# Reshaping a Nanobody Interface on an Acyl Carrier Protein

The target is an acyl carrier protein from Rhodospirillales, and the sequence shown may be one domain of it.

Target sequence: MVQKTKAAETPELSQEDIQKIKKIIIERVWVDENEIIPEASLKDDLDFDSLDFIELIMVLEKDFRIHIDNEEMEDIQTVADLYEAVSIRLAQK

Starting nanobody: EVQLVESGGGLVQAGGSLRLSCAASGFNLGNHRTTWYRQAPGKEREWVAAISSGGHPRYADSVKGRFTISRDNSKNTVYLQMNSLKPEDTAVYYCNVRRKLFPGGYERYWGQGTQVTVSS

Predicted structure:
């Protein structure tokens, strides 16, 4: 019997929270929702510059009432990384 | 002066092909994000395809596998190759460029559009 082990976990965010994050991304950088997939690079696929990223984090911190410190920000490169960072902080409140 | 000019539209039979061009003048397309939209009469503008600053293409589900977006920096032009055209692809097609002027500072430019009509 062959059993396949799941390689990666999905973020624990609700669909409502995911849609809220997507809307913030769209408003900031004018991409279409279809481009906001977990593997997309914020910088290379969605064309964030450093100020776009900082402003995204600031809006997320306000809207979700969380804090994402500088060390965490350095680890956020993809949409999936962003979802994970928000999910972790929401779970820690 | 910055301009985007779409061309390559026309009347084509279902199953046919067209290649749209979005030619820029007054600035280099370079690594700026370019997006194709379309709008049929009485409908909202619909996102079709985009090519990121790094050259990564994305497509709407309705056109995936049939349309190909590409950029030729030597001609300062973005293309949309449209194959296996269907009557529902009938629309005015617009190109849009998001131009970065400085960090966090963008301008958006639109072309005048090019008509694509697919008859059955």

All structures and all changes in binding described here were computed with a structure prediction model; none was measured.

## 1. Positions 58 and 108

The first trial combined R to L at position 58, in CDR2, with R to Q at position 108, in CDR3. Together they were predicted to improve binding. R58 had only grazed the target's I37 and D45, whereas L58 packed against E35 and D45. R108 had hydrogen-bonded to the backbone of the target's W30 and packed on its ring; Q108 made no lasting contact. The binder also shifted, so that its W47, A50 and S52 gained contacts while R98 and Y106 lost hydrogen bonds. Leucine may suit this spot because its greasy side chain can be buried at less cost than a charged one, but the trial did not separate the two mutations. Both were carried forward.

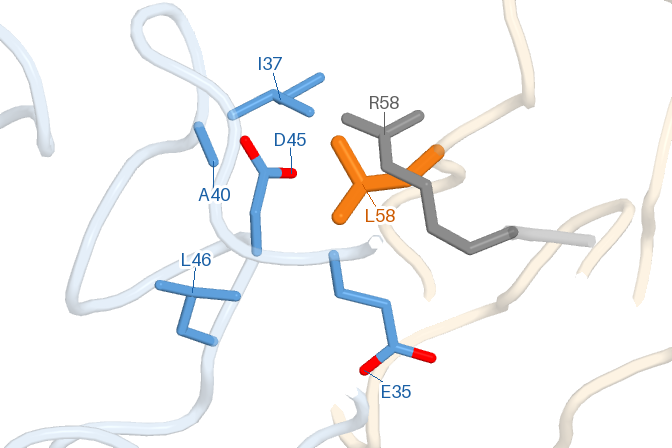
R to L at position 58, with the old side chain in gray, the new one in orange and target residues E35, I37, A40, D45 and L46 in blue. Throughout, dashed lines are the polar contacts of just the one model drawn; the discussion ignores those that don't recur across predictions.

## 2. Positions 52 and 98

S to H at position 52, in CDR2, was tried with R to F at position 98, in CDR3. Predicted binding was far weaker, and the current lead stayed in place. S52 had hydrogen-bonded to the backbone of the target's D44 and packed on D45, while R98 sat loosely near W30 and D32. The model found no reliable placement for the variant, so its new contacts cannot be read. Histidine's greater bulk may have crowded the small serine's place, though F98 could equally have contributed.

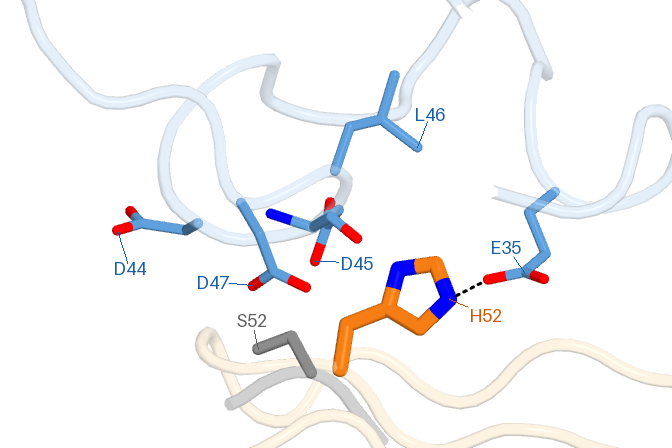
S to H at position 52, with target residues E35, D44, D45, L46 and D47.

## 3. Positions 33, 52 and 58

This trial joined R to F at position 33, in CDR1, with S to E at 52 and L to D at 58, both in CDR2. The variant was a far poorer predicted binder and was set aside. In the current lead, R33 formed salt bridges with the target's E35 and D47 and hydrogen-bonded to the backbone of D45. The mutations removed that positive charge and added two negative ones beside an acidic surface, so repulsion is a likely contributor. With no dependable pose, the three effects cannot be separated.

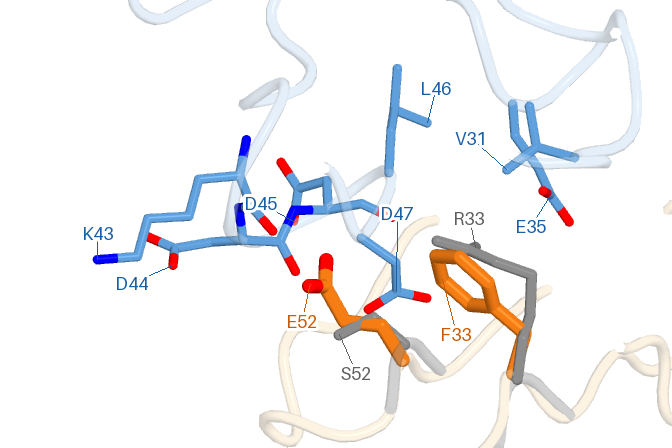
R to F at position 33 and S to E at position 52, laid onto the earlier design's pose, with target residues V31, E35, K43, D44, D45, L46 and D47.

## 4. Positions 33, 50 and 58

Next came R to K at position 33, A to G at 50 and L to N at 58. The predicted effect was strongly negative, leaving the current lead unchanged. K33 kept the positive charge, so charge alone did not rescue this combination; lysine can form fewer hydrogen bonds than arginine, which may matter where R33 served several target groups at once. The mutations also took away the methyl group of A50, which had packed on the target's E35, and the greasy side chain of L58. The predicted pose was too uncertain to apportion blame.

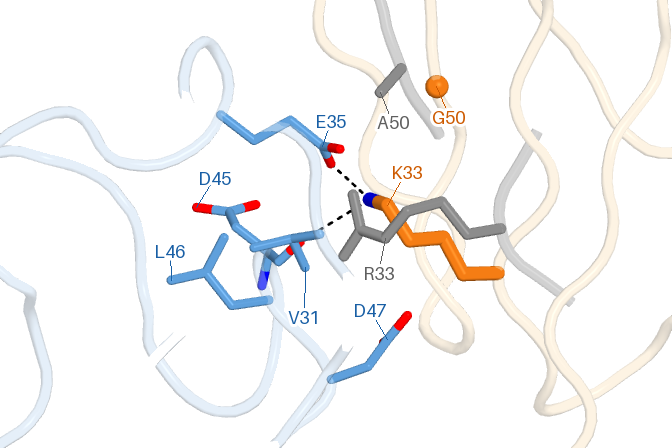
R to K at position 33 and A to G at position 50, with target residues V31, E35, D45, L46 and D47.

## 5. Positions 53, 98 and 100

S to N at position 53, in CDR2, was combined with R to W at 98 and K to E at 100, both in CDR3. This was predicted to impair binding severely, so none of the three was kept. S53 had held the target's D47 through both its backbone and its side chain, and K100 had formed a salt bridge with D52. E100 reversed that charge, and probably repelled the aspartate. N53 and W98 may also have done harm, but no trustworthy pose emerged to show how.

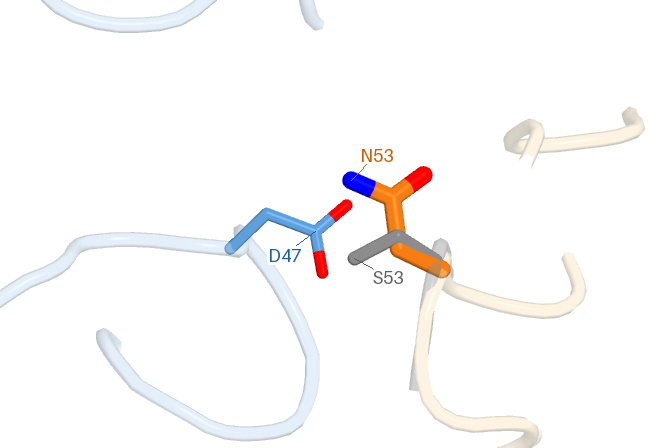
S to N at position 53, with target residue D47.

## 6. Positions 57 and 105

Here P to L at position 57, in CDR2, accompanied G to F at 105, in CDR3. The pair made a poorer predicted binder, and the current lead held. Neither new side chain settled against the target, although both were larger and greasier than those they replaced. The binder shifted: Y37 lost its hydrogen bond and packing with the target's D32, and A50 lost its packing on E35. New contacts from H56 to D45 and from P103 to D49 did not make up for this in the prediction. Which mutation caused the shift is unclear.

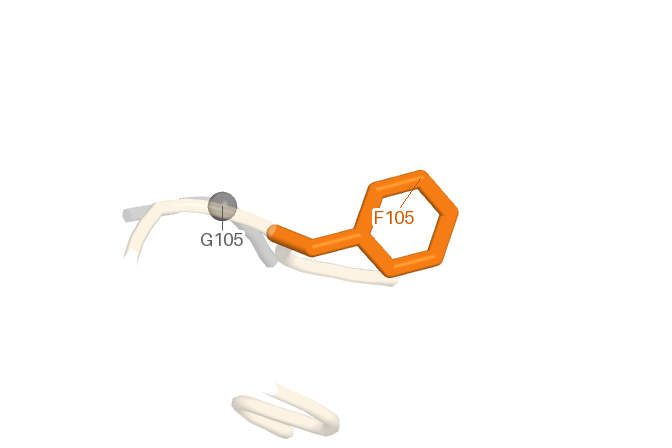
G to F at position 105, with the old binder laid onto the new pose and no target residue close enough to be drawn.

## 7. Positions 104 and 105

G to T at position 104 was paired with G to I at 105, both in CDR3. Predicted binding was essentially unchanged, so the current lead was retained. Both glycines had only brushed the target's W30, and neither T104 nor I105 made a steady contact. Nearby, Y106 gained a hydrogen bond to the backbone of R28 and packing on V29, while Q108 packed on W30. Those additions brought no overall gain, a reminder that more contacts need not mean better predicted binding.

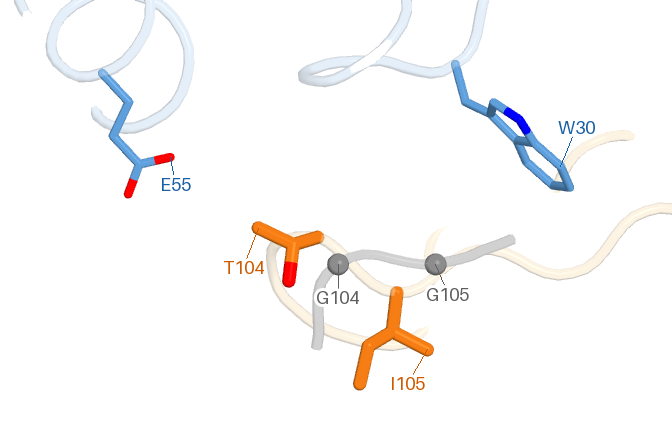
G to T at position 104 and G to I at position 105, with target residues W30 and E55.

## 8. Positions 33, 53 and 56

This trial brought together R to Y at position 33, S to Y at 53 and H to F at 56. Predicted binding fell sharply, and the mutations were dropped. Y33 could not replace R33's salt bridges to the target's E35 and D47, since tyrosine is normally uncharged. The other two mutations put large aromatic rings where S53 had bonded to D47 and H56 had packed on D44. Losing the charge is a plausible cause, but the model gave no firm pose, and the three changes remain entangled.

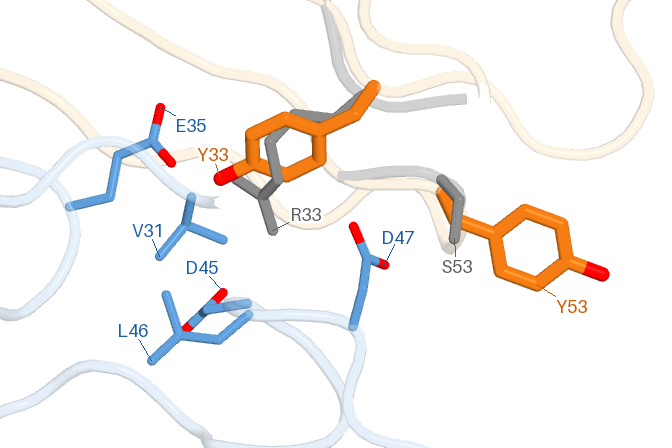
R to Y at position 33 and S to Y at position 53, laid onto the earlier design's pose, with target residues V31, E35, D45, L46 and D47.

## 9. Positions 33 and 104

R to Y at position 33 returned, now with G to L at 104. Again the variant was a much poorer predicted binder, and the current lead stood. The salt bridges available to R33 were once more out of reach for tyrosine, which probably counted against it beside the acidic E35 and D47 of the target. G104 had made only slight contact with W30, yet a bulky leucine there could still have disturbed the loop. The uncertain pose left that open.

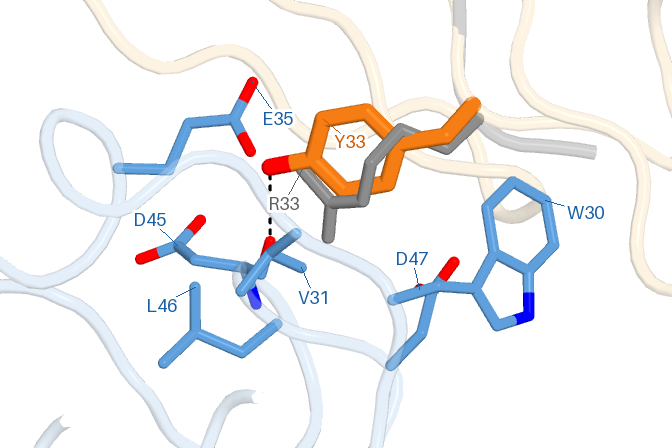
R to Y at position 33, with target residues W30, V31, E35, D45, L46 and D47.

## 10. Positions 52 and 98

S to T at position 52 was tested beside R to S at 98. The two were predicted to impair binding, though less drastically than the previous pair, and were not kept. T52 still packed on the target's D45 and hydrogen-bonded to it, but the bond from S52 to the backbone of D44 was gone. S98, like R98, only skimmed W30. The pose moved, costing Y37 its contacts with D32 and A50 its packing on E35. Even threonine's one extra methyl group may be awkward at 52, but R98S was not ruled out as the cause.

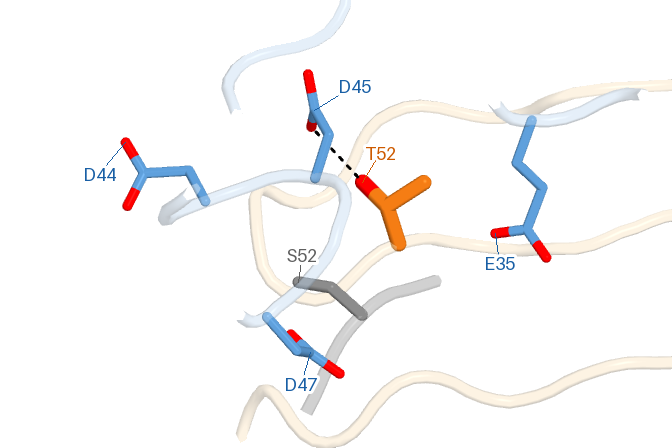
S to T at position 52, with target residues E35, D44, D45 and D47.

## 11. Positions 105 and 106

G to S at position 105 joined Y to R at 106, both in CDR3. The predicted effect was neutral, and the current lead remained. S105 found no steady partner, while R106 packed on the target's W30 just as Y106 had. Q108 also began to pack there. Arginine's long side chain can lie against an aromatic ring, which may explain why losing the tyrosine cost nothing visible.

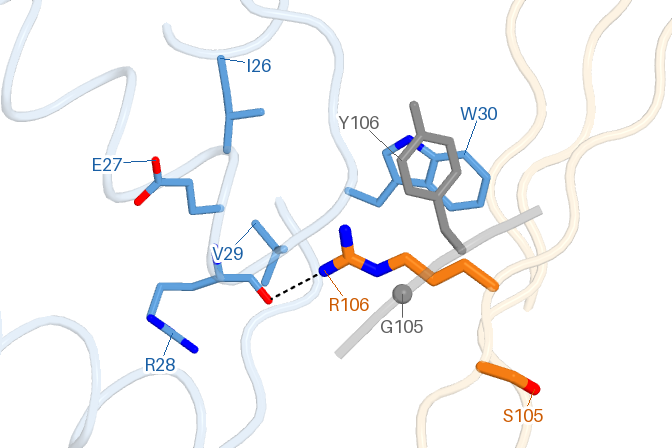
Y to R at position 106 and G to S at position 105, with target residues I26, E27, R28, V29 and W30.

## 12. Positions 29 and 54

L to I at position 29, in CDR1, was combined with G to R at 54, in CDR2. Predicted binding was stronger, and both mutations entered the current lead. Position 29 touched nothing on the target before or after. G54 had only approached D47, whereas R54 formed a salt bridge with D44 and packed on D44 and K43. Its attraction to the acidic residue probably outweighed the like charge of nearby K43. The contacts point to R54, although it was not tested alone.

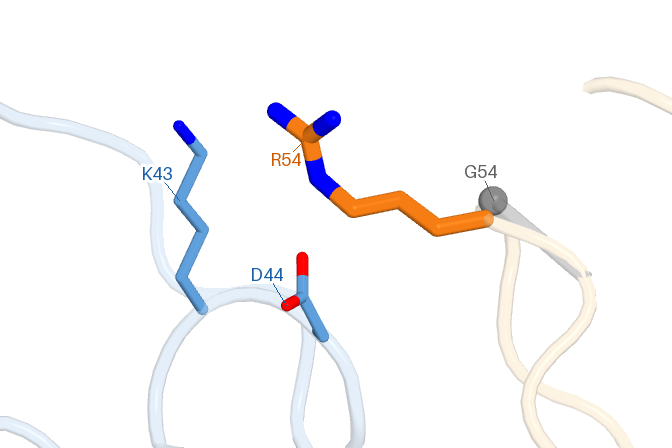
G to R at position 54, with target residues K43 and D44.

## 13. Positions 56, 57 and 100

The next trial made three mutations: H to G at position 56, P to A at 57 and K to R at 100. The combination was a better predicted binder and became the current lead. G56 gave up H56's packing on the target's D44 and D45, and A57 came only slightly near D45. R100 kept a salt bridge with D52, gave up the one K100 had made with D49, and added packing on W30 and a hydrogen bond to the backbone of R28. Arginine's broader, multiply bonding head group may account for this reach. Elsewhere, L58 spread onto I37 and A40, and K64 formed a salt bridge with E39. The share owed to each mutation is unknown.

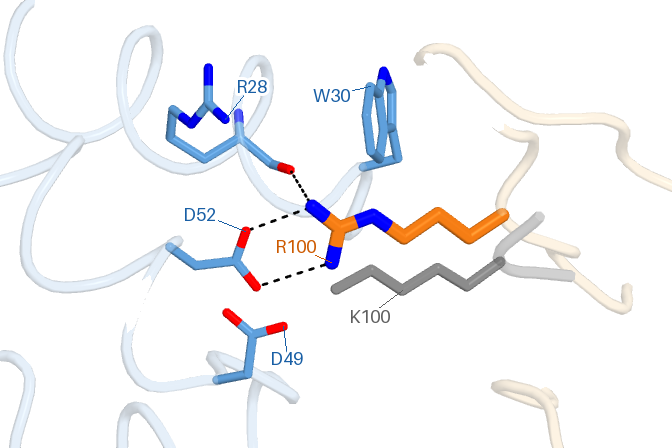
K to R at position 100, with target residues R28, W30, D49 and D52.

## 14. Positions 28 and 99

N to T at position 28, in CDR1, went with R to V at 99, in CDR3. Predicted binding did not change appreciably, so the current lead was kept. None of the four side chains, old or new, made a steady contact with the target. That fits the flat result: even removing a charge at 99 mattered little where it had no partner.

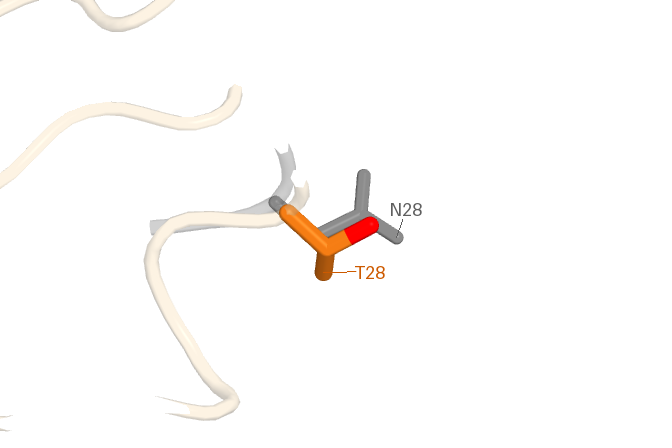
N to T at position 28, with no target residue close enough to be drawn.

## 15. Positions 58, 100 and 108

L to R at position 58, R to K at 100 and Q to R at 108 together restored the starting design's residues at these positions. Predicted binding was far weaker, and the current lead was unaffected. R58 packed only on the target's I37, losing L58's contacts with E35, A40 and D45. K100 bridged to D49 but lost R100's contacts with R28, W30 and D52. R108 did regain its hydrogen bond and packing at W30, yet this did not compensate. The pose shifted as well, and T35, A50 and S52 lost contacts. Swapping a greasy side chain for a charged one at 58 may have hurt, but the trial did not isolate it.

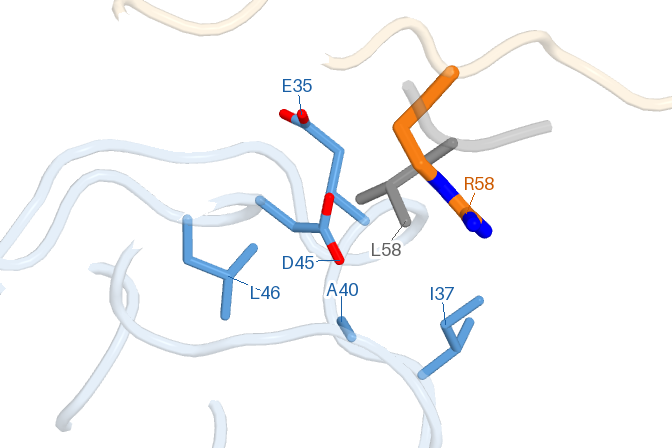
L to R at position 58, with target residues E35, I37, A40, D45 and L46.

## 16. Positions 100, 104 and 106

R to Y at position 100, G to I at 104 and Y to M at 106 were introduced together in CDR3. They were predicted to impair binding greatly, and the current lead did not change. Y100 made no steady contact, so the salt bridge to the target's D52, the packing on W30 and the bond to the backbone of R28 all vanished. M106 still packed on W30, and I104 touched nothing firmly. Loss of the positive charge at 100 is the likeliest reason, though the other mutations may have added to it.

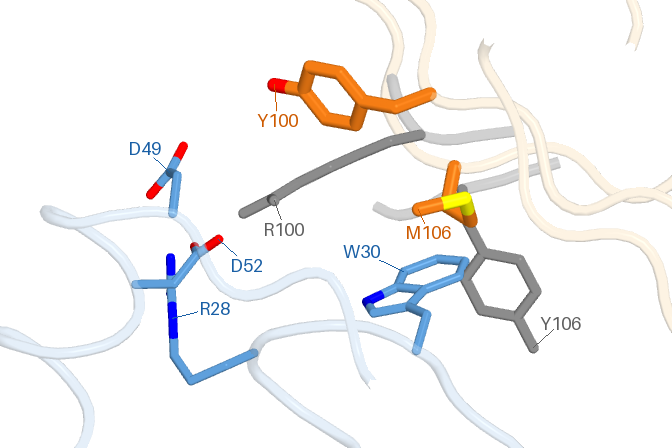
R to Y at position 100 and Y to M at position 106, with target residues R28, W30, D49 and D52.

## The best design and what this target wants

The best design was the one from trial 13, a far stronger predicted binder than the starting nanobody.

Final nanobody: EVQLVESGGGLVQAGGSLRLSCAASGFNIGNHRTTWYRQAPGKEREWVAAISSRGGALYADSVKGRFTISRDNSKNTVYLQMNSLKPEDTAVYYCNVRRRLFPGGYEQYWGQGTQVTVSS

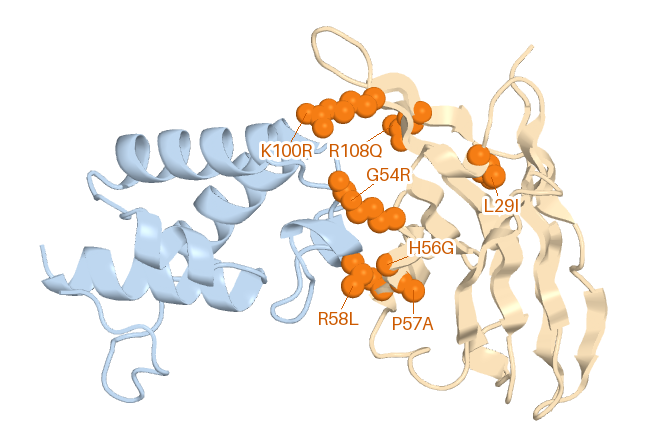
The whole final complex, with the target in pale blue, the binder in pale orange and the side chains that differ from the start as orange spheres.

The predictions favor a binder that answers the target's acidic surface with well-placed arginines. R33 met E35 and D47, R54 met D47 while lying against K43 and D44, and R100 met D52 beside W30. Every replacement of R33, including lysine, accompanied a severe predicted loss, though always alongside other mutations. At 100, arginine came with a gain, while glutamate, tyrosine and a return to lysine each appeared in much weaker combinations.

Between these charges, the predictions favor a greasy residue at 58, where leucine reached I37 and A40; aspartate, asparagine and arginine there all came in losing combinations. Small serines at 52 and 53 fitted closely against D44, D45 and D47, and no larger replacement was part of an improvement. The binder's Y37, W47 and A50 supported the same region through D32, N34 and E35.

Other positions looked more forgiving. Residue 106 could be tyrosine or arginine against W30, and the paired changes at 28 and 99, away from the target, were neutral. R98 deserves caution: all its replacements came with losses that its slight contacts at the time did not explain. Above all, the predictions advise against adding negative charge near the aspartates, or bulk where small residues already fit.